# Reading the interface between a minibinder and a DUF559 protein

A glycine sits in one of the target's helices, beside a histidine and a tyrosine. With no side chain, it leaves its backbone open to whatever a binder places above it. The target is a DUF559 domain-containing protein from the Terrabacteria group, possibly a single domain of it, and the binder is a 79-residue minibinder.

Target sequence: MTPWERKLWHGYLKTYPVRWQRQKPIGRFIVDFYCAKARLVIELDGGGHYSEDARAADLQRTKELEHEGLMVIRFSNLEVDRMFCEVCEQIDRVARQRIG

Starting binder sequence: QKIKLTKKDKKQLKKWMKKARKYAKKKGVKYKEKDFKKAAKKGYRNMLRYKRARGDDNESVLLALFIAWVIRLLRWANQ

Backbone model:
């Protein structure tokens, strides 16, 4: 796990009112964080995926996960580092909406 | 497992509660004062556990965590 994944897990997701899992295998992918109750995936990346190939791969990965009924939200490592409260707020808002 | 708050902890908690109230107002989060006080104490204890477990003394990081936990607790109390 990267330092940013450790920060988000230990700082926020580990104590979330509903269960999150780390490094969850889903189909052919291993996702960073998964909430079964919300059917929600969180993925962190280092940013700088500006090549068309990298963007296309991310798009295909998202489509395959969405086909399984999952929502994918992505944050850069920089957002986790510098906008941590906002990242947590968005995660909570989306998760609560999907749990109902 | 409740961590006992020292005099320094209670002083800092009062300061951080002011910041959390400001953030809650900015984000339109409604709360009863009883719920806010409870959430603030719980959030501060969670911050202390995080600090001890991770060895992180960065106040801006710890404050951000505190506010995030308080806001979450308030919003979940309203569901």
């Amino acid at each position: 796990m990267t330092p940013w994944e450790r920060k988000l897990w230990h700082g926020y997701l580990k104590t979330y009112p509903v269960r999150w899992q780390r490094q969850k295998p889903i189909g052919r992918f291993i996702v960073d964080f998964y909430c079964a109750k919300a059917r929600l995936v969180i993925e962190l990346d280092g940013g700088g995926h500006y090549s068309e190939d990298a963007r296309a791969a991310d798009l295909q990965r998202t489509k395959e996960l969405e086909h399984e009924g999952l929502m994918v939200i992505r944050f850069s490592n920089l957002e986790v580092d510098r906008m941590f409260c906002e990242v947590c707020e968005q995660i909570d808002r989306v998760a609560r909406q999907r749990i109902g | 497992q409740k961590i006992k708050l020292t005099k320094k902890d209670k002083k800092q908690l009062k300061k951080w509660m002011k910041k959390a109230r400001k953030y809650a107002k900015k984000k339109g989060v409604k709360y009863k004062e009883k719920d806010f006080k409870k959430a603030a104490k719980k959030g501060y204890r969670n911050m202390l556990r995080y600090k001890r477990a991770r060895g992180d003394d960065n106040e801006s990081v710890l404050l951000a965590l505190f506010i995030a936990w308080v806001i979450r607790l308030l919003r979940w109390a309203n569901q």

Every structure and binding verdict here comes from computation rather than experiment.

The glycine is target G11, in a helical stretch that includes R6, K7, H10 and T15. Target Y12, Y16, P17 and V18 are in loops, and a second helical stretch runs from F84 to I99. The binder lays helix 3 across this surface, with helix 2 near target H10 and helix 1 near target E89. Mutations are always in the binder. Each variant is built from and compared with the reference, the best design so far, which at first is the starting sequence.

## Helix 3 and the binder's tip

I'd call I67M a loser for predicted binding, by a wide margin. Binder I67, on helix 3, rests against target C85. Methionine is also hydrophobic, but it is longer, unbranched and more flexible. The variant has no reliable modelled pose, so its contacts cannot explain why such a modest swap costs so much.

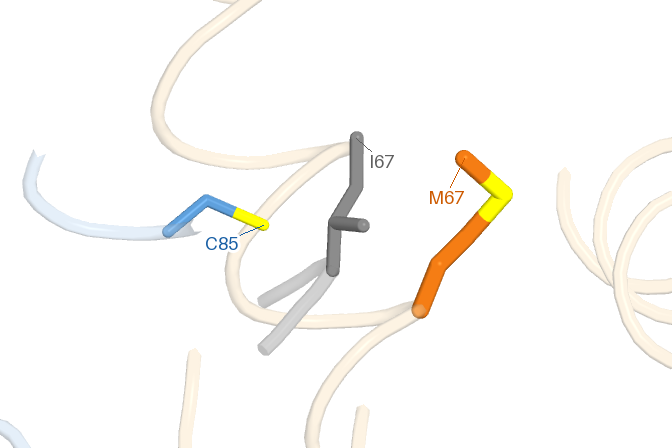
I67M beside target C85, with the old side chain in gray, the new one in orange and the target residue in blue. The close-ups each come from a single predicted structure, whose polar contacts are dashed; the text counts only contacts that most of the models share.

Given W76I and Q79L together, the model expects greatly diminished binding. Binder W76, late in helix 3, lies against target Y16, P17 and R96 and hydrogen bonds to D92. Binder Q79, in the terminal loop, also touches target R96. Neither new side chain can form a hydrogen bond, but the variant cannot be placed with confidence, and the pair does not tell us which mutation is responsible.

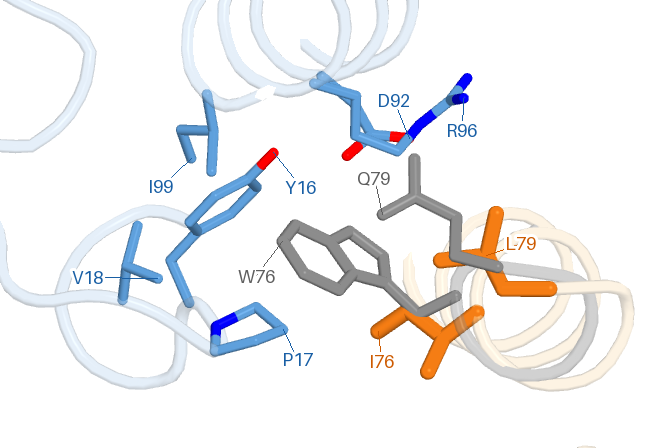
W76I and Q79L, laid onto the earlier design's pose, with target Y16, P17, D92 and R96.

Variant W76A gives a large loss of predicted affinity. Here the tryptophan changes alone, and again no trustworthy pose emerges. A methyl group probably cannot replace a broad indole ring that spans target Y16, P17 and R96 while offering its NH to D92.

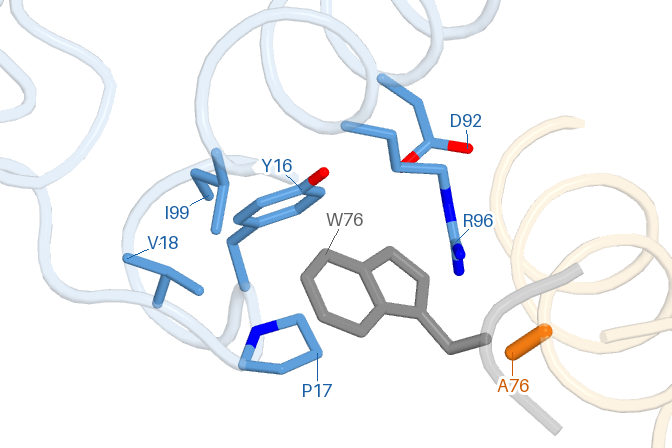
W76A among target Y16, P17, V18, D92, R96 and I99.

## Around target G11 and the neighbouring loop

Y50F is predicted to weaken binding. Binder Y50, on helix 2, covers target H10 and G11, and phenylalanine removes only its hydroxyl. That group makes no identified hydrogen bond to the target, and the variant's pose is uncertain, so the contacts leave this loss unexplained.

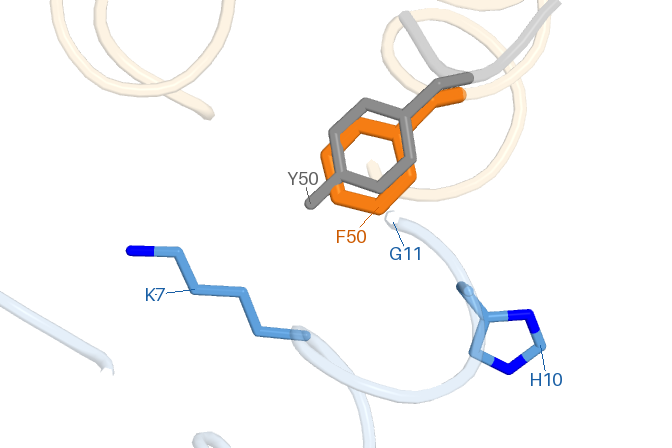
Y50F next to target K7, H10 and G11.

Consider R72T: relative to the reference, predicted affinity is raised greatly. Binder R72, on helix 3, hydrogen bonds to target T15 and to the backbones of Y12 and T15, while lying against Y12, Y16 and P17. The much shorter threonine hydrogen bonds to target Y12 and touches Y12, Y16 and D92.

Elsewhere, binder W76 gains a hydrogen bond to target Y16, and binder Y23 gains one to target E89, although some packing on target C85 and Y12 is lost. A compact residue may let the helix settle more favorably, even at the price of arginine's hydrogen bonds. R72T is carried forward.

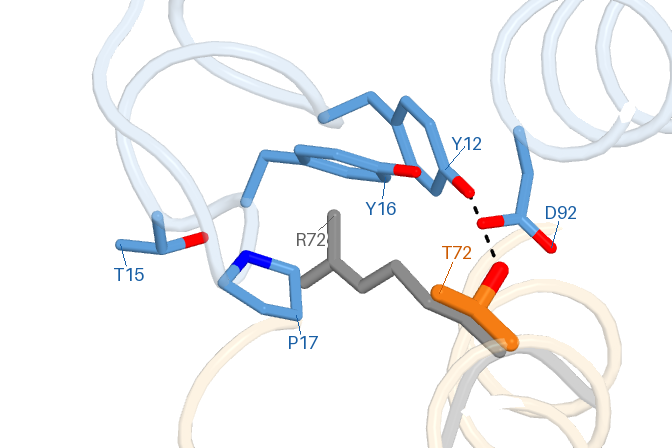
R72T with target Y12, T15, Y16, P17 and D92.

Carrying Y50I, the binder is severely impaired in predicted binding. In the new reference, binder Y50 spans target K7, H10 and G11, whereas isoleucine reaches only G11. Binder R54 and Q79 also lose touch with target R6 and R96, respectively. A short, branched side chain seems unable to cover the surface that the flat ring does.

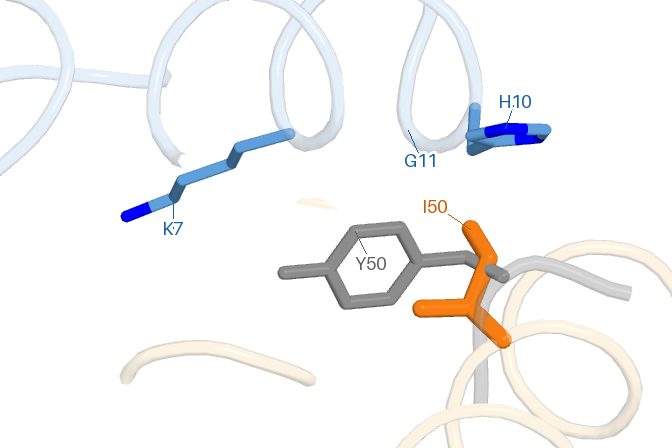
Y50I facing target K7, H10 and G11.

## Where helices 2 and 3 meet the target

I'd call N46V with R75F a loser for predicted binding. Binder position 46, on helix 2, only grazes the target with either residue. On helix 3, binder F75 keeps the arginine's contact with target R96 and removes a close pairing of positive charges, while binder Q79 loses its own contact with that residue. Relieving repulsion sounds helpful, so the contacts offer no clear explanation, and neither mutation can be blamed alone.

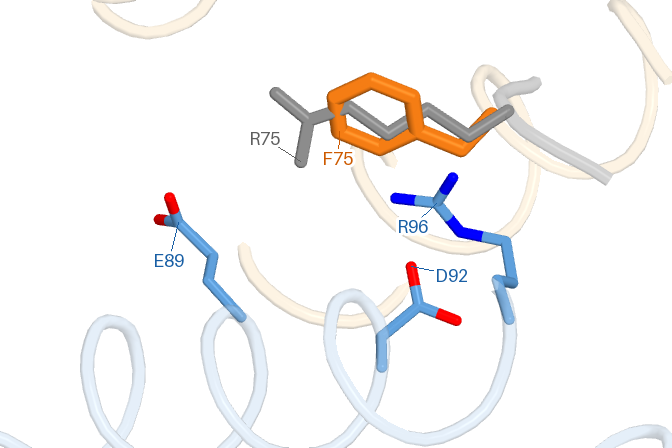
R75F near target E89, D92 and R96.

Given T72Y, the model expects sharply diminished binding. Binder T72 fits against target Y12, Y16 and D92, with a hydrogen bond to Y12, while the tyrosine variant has no dependable pose. Both residues carry a hydroxyl, so size is the likelier issue. That reading also fits the poorer showing of the long arginine here.

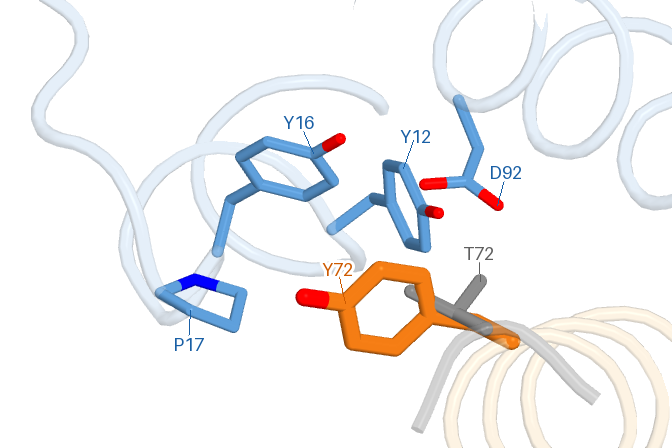
T72Y among target Y12, Y16, P17 and D92.

Variant Y50L brings a large loss of predicted affinity. Leucine keeps contact with target K7 and G11 and adds F84, but gives up H10. Elsewhere, binder N46 gains a hydrogen bond to target T15, and binder Y23 loses its bond to target E89. Both aliphatic replacements miss target H10, which suggests that covering it matters, though Y50F warns that a ring alone is insufficient.

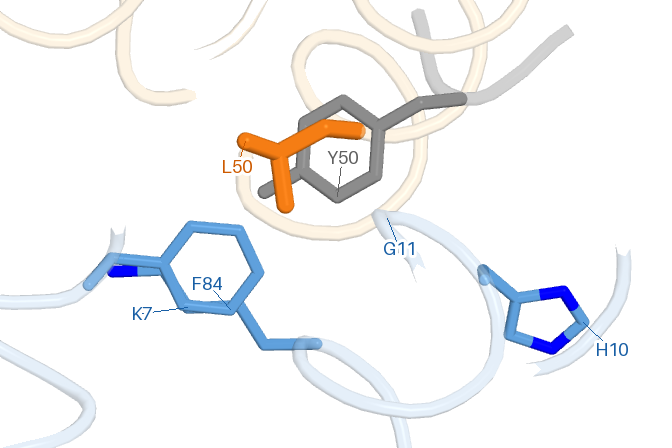
Y50L with target K7, H10, G11 and F84.

## The face bounded by target Y12 and C85, and its flanks

A68I is predicted to improve binding. In the reference, binder A68 on helix 3 touches only target C85. Isoleucine keeps that contact and reaches target Y12 as well, while binder N46 comes to rest against target T15. The larger hydrophobic side chain probably fills spare room between two parts of the site. A68I joins R72T in the reference.

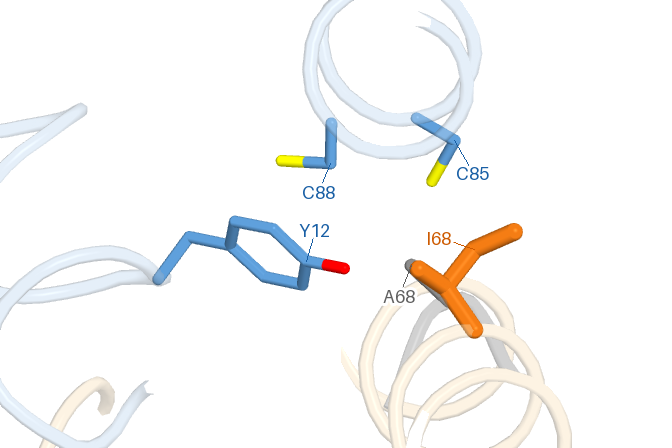
A68I with target Y12, C85 and C88.

Consider Y50F with W76L: predicted affinity falls far below that of the reference. Binder Y50 covers target H10 and G11. Binder W76 now hydrogen bonds to target Y16 and D92 and contacts Y16, P17, V18, R96 and I99. The variant cannot be reliably positioned. Its decline agrees with the single mutations at both positions, but we cannot apportion the cost.

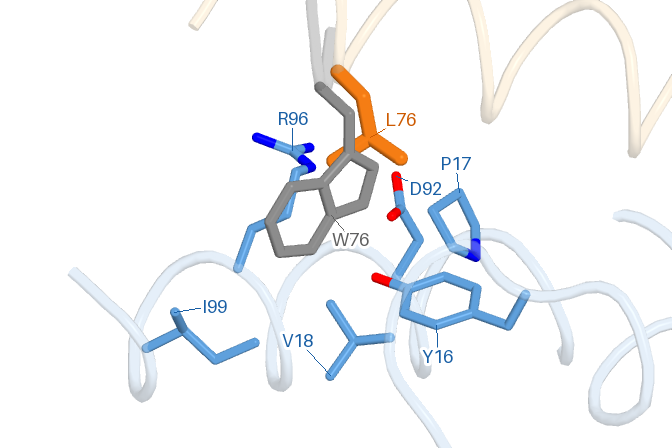
W76L beside target Y16, P17, V18, D92, R96 and I99.

Carrying I68F, the binder is heavily impaired in predicted binding. Isoleucine touches target Y12 and C85, while phenylalanine keeps Y12 and exchanges C85 for C88 and E89. Those contacts alone do not account for so large a drop. A rigid ring may simply be too big, or poorly shaped, for a space that suits isoleucine.

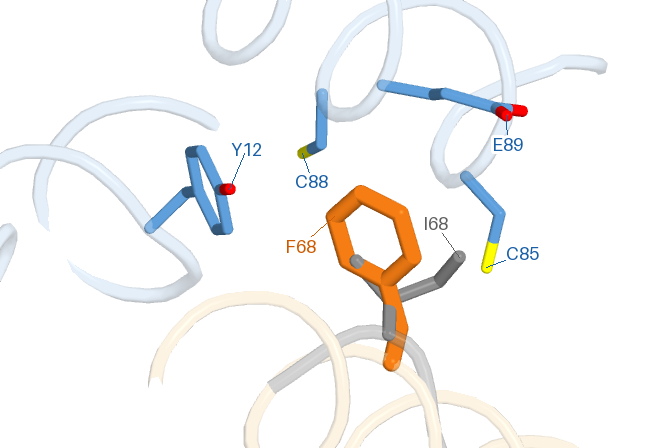
I68F among target Y12, C85, C88 and E89.

## Target F84 and the charged edge at R6

I'd call L65M about neutral for predicted binding. Binder L65, on helix 3, sits over target G11. Methionine also reaches target F84, but binder I68 loses contact with target C85. The two changes may offset each other, and the reference keeps its leucine.

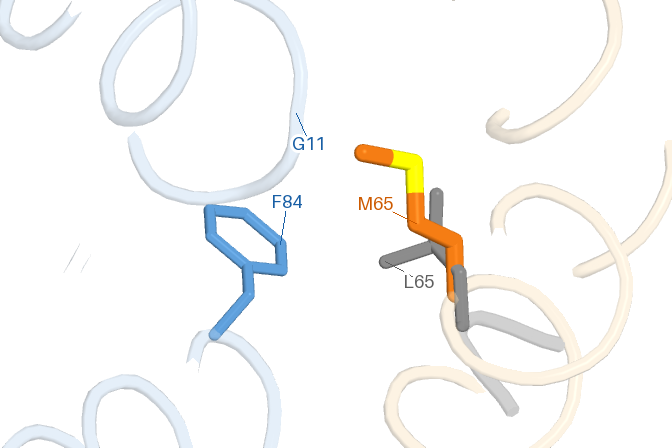
L65M next to target G11 and F84.

Given R54E and L65I together, the model expects improved binding. Binder R54, on helix 2, touches target K7 and hydrogen bonds to the backbone of P3, but holds its positive charge close to target R6. Glutamate forms a salt bridge with that arginine and also touches target H10. Binder I65 keeps target G11 and adds F84.

Farther away, binder K27 on helix 1 gains a salt bridge to target E89, and binder I68 reaches target C88. Better charge pairing and better packing are both plausible causes, and neither mutation is tested alone. Both enter the reference.

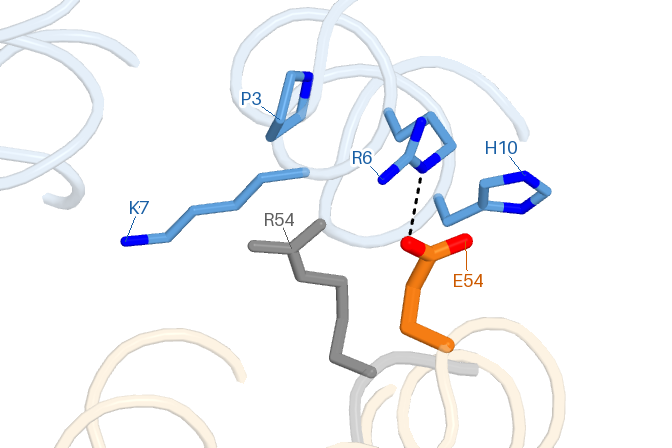
R54E with target P3, R6, K7 and H10.

## The middle of helix 3 and the helix 1 rim

Variant I68G shows a loss of predicted affinity. Binder I68 now nestles among target Y12, C85, C88 and E89, whereas glycine only brushes Y12 and C85. Binder A64, I67 and I71 pick up contacts, but the salt bridge from binder K27 to target E89 disappears. Glycine probably leaves the space underfilled, and its flexibility may also destabilize the helix.

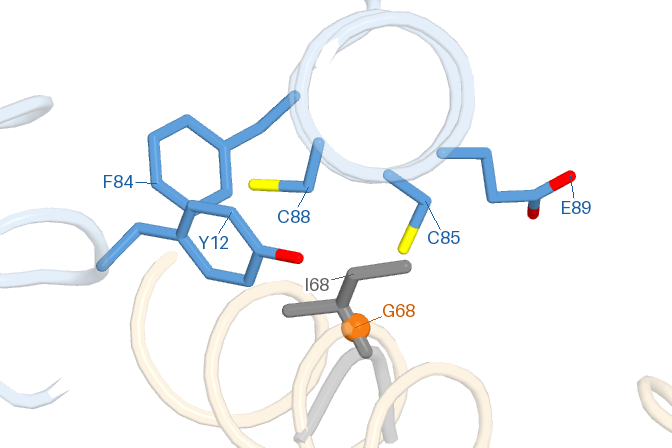
I68G facing target Y12, F84, C85, C88 and E89.

W69N improves predicted binding. Binder W69, on helix 3, hydrogen bonds to the backbone of target G11 and leans on Y12, T15, Y16 and P17. Asparagine gives up that packing yet keeps the backbone bond. Meanwhile, binder N46 gains a hydrogen bond to target T15, and binder I68 reaches target F84. The polar contact may be what this position needs, with a smaller donor letting its neighbours fit more closely. W69N is carried forward.

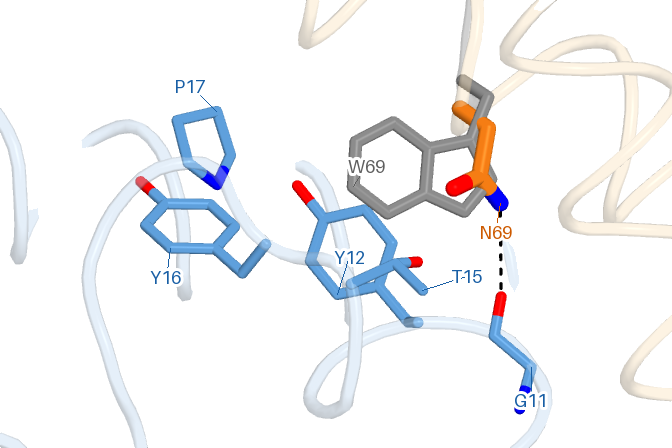
W69N among target G11, Y12, T15, Y16 and P17.

Consider K27H with A64W: predicted affinity is neither appreciably raised nor lowered. Binder K27 forms a salt bridge with target E89, while the shorter, mostly neutral histidine makes no lasting target contact. On helix 3, binder A64 hardly reaches target C85, but tryptophan rests against it. A loss and a gain may cancel, or both may matter little. Neither mutation is kept.

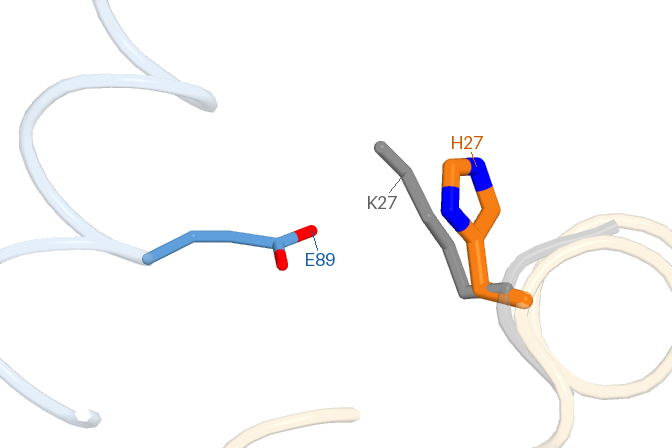
K27H near target E89.

## The interface as a whole

The best design in the series carries R54E, L65I, A68I, W69N and R72T. Its predicted binding is far better than that of the start, and its interface is modelled with confidence.

Final binder sequence: QKIKLTKKDKKQLKKWMKKARKYAKKKGVKYKEKDFKKAAKKGYRNMLRYKRAEGDDNESVLLAIFIINVITLLRWANQ

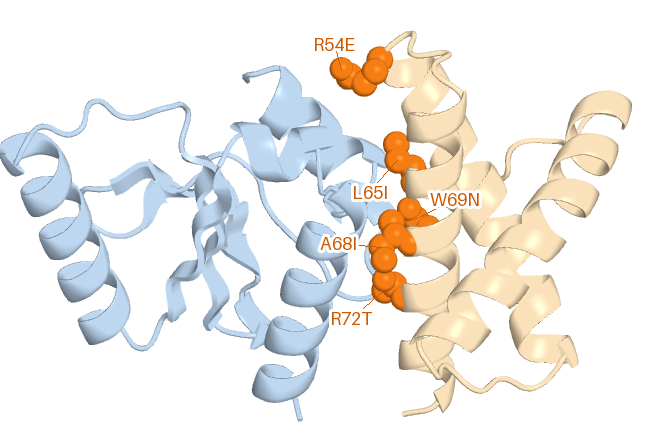
The whole final complex, with the target in pale blue, the binder in pale orange and the side chains that differ from the start as orange spheres.

The predictions favor an interface carried by binder helix 3, with side-chain size matched to each position. Position 76 suits a tryptophan, which spans the target's Y16 to V18 loop, R96 and I99 while hydrogen bonding to Y16 and D92. Position 68 suits a medium, branched hydrophobic residue between target Y12 and the helix bearing C85. Positions 69 and 72 suit compact polar residues: asparagine to meet the backbone of target G11, and threonine to meet target Y12.

Around this core, the predictions favor tyrosine at binder position 50, over target K7, H10 and G11, and isoleucine rather than methionine at position 67. Binder E54 and I65 are favored as a pair, placing an acid by target R6 and a hydrophobic group by target G11 and F84. Binder Y23 and K27 provide polar partners for target E89, although the lysine is not shown to be essential.

The changes to avoid, on these predictions, are replacing binder Y50, shrinking W76, putting a long or bulky residue at position 72, combining N46V with R75F, and giving position 68 either a tiny residue or a phenyl ring.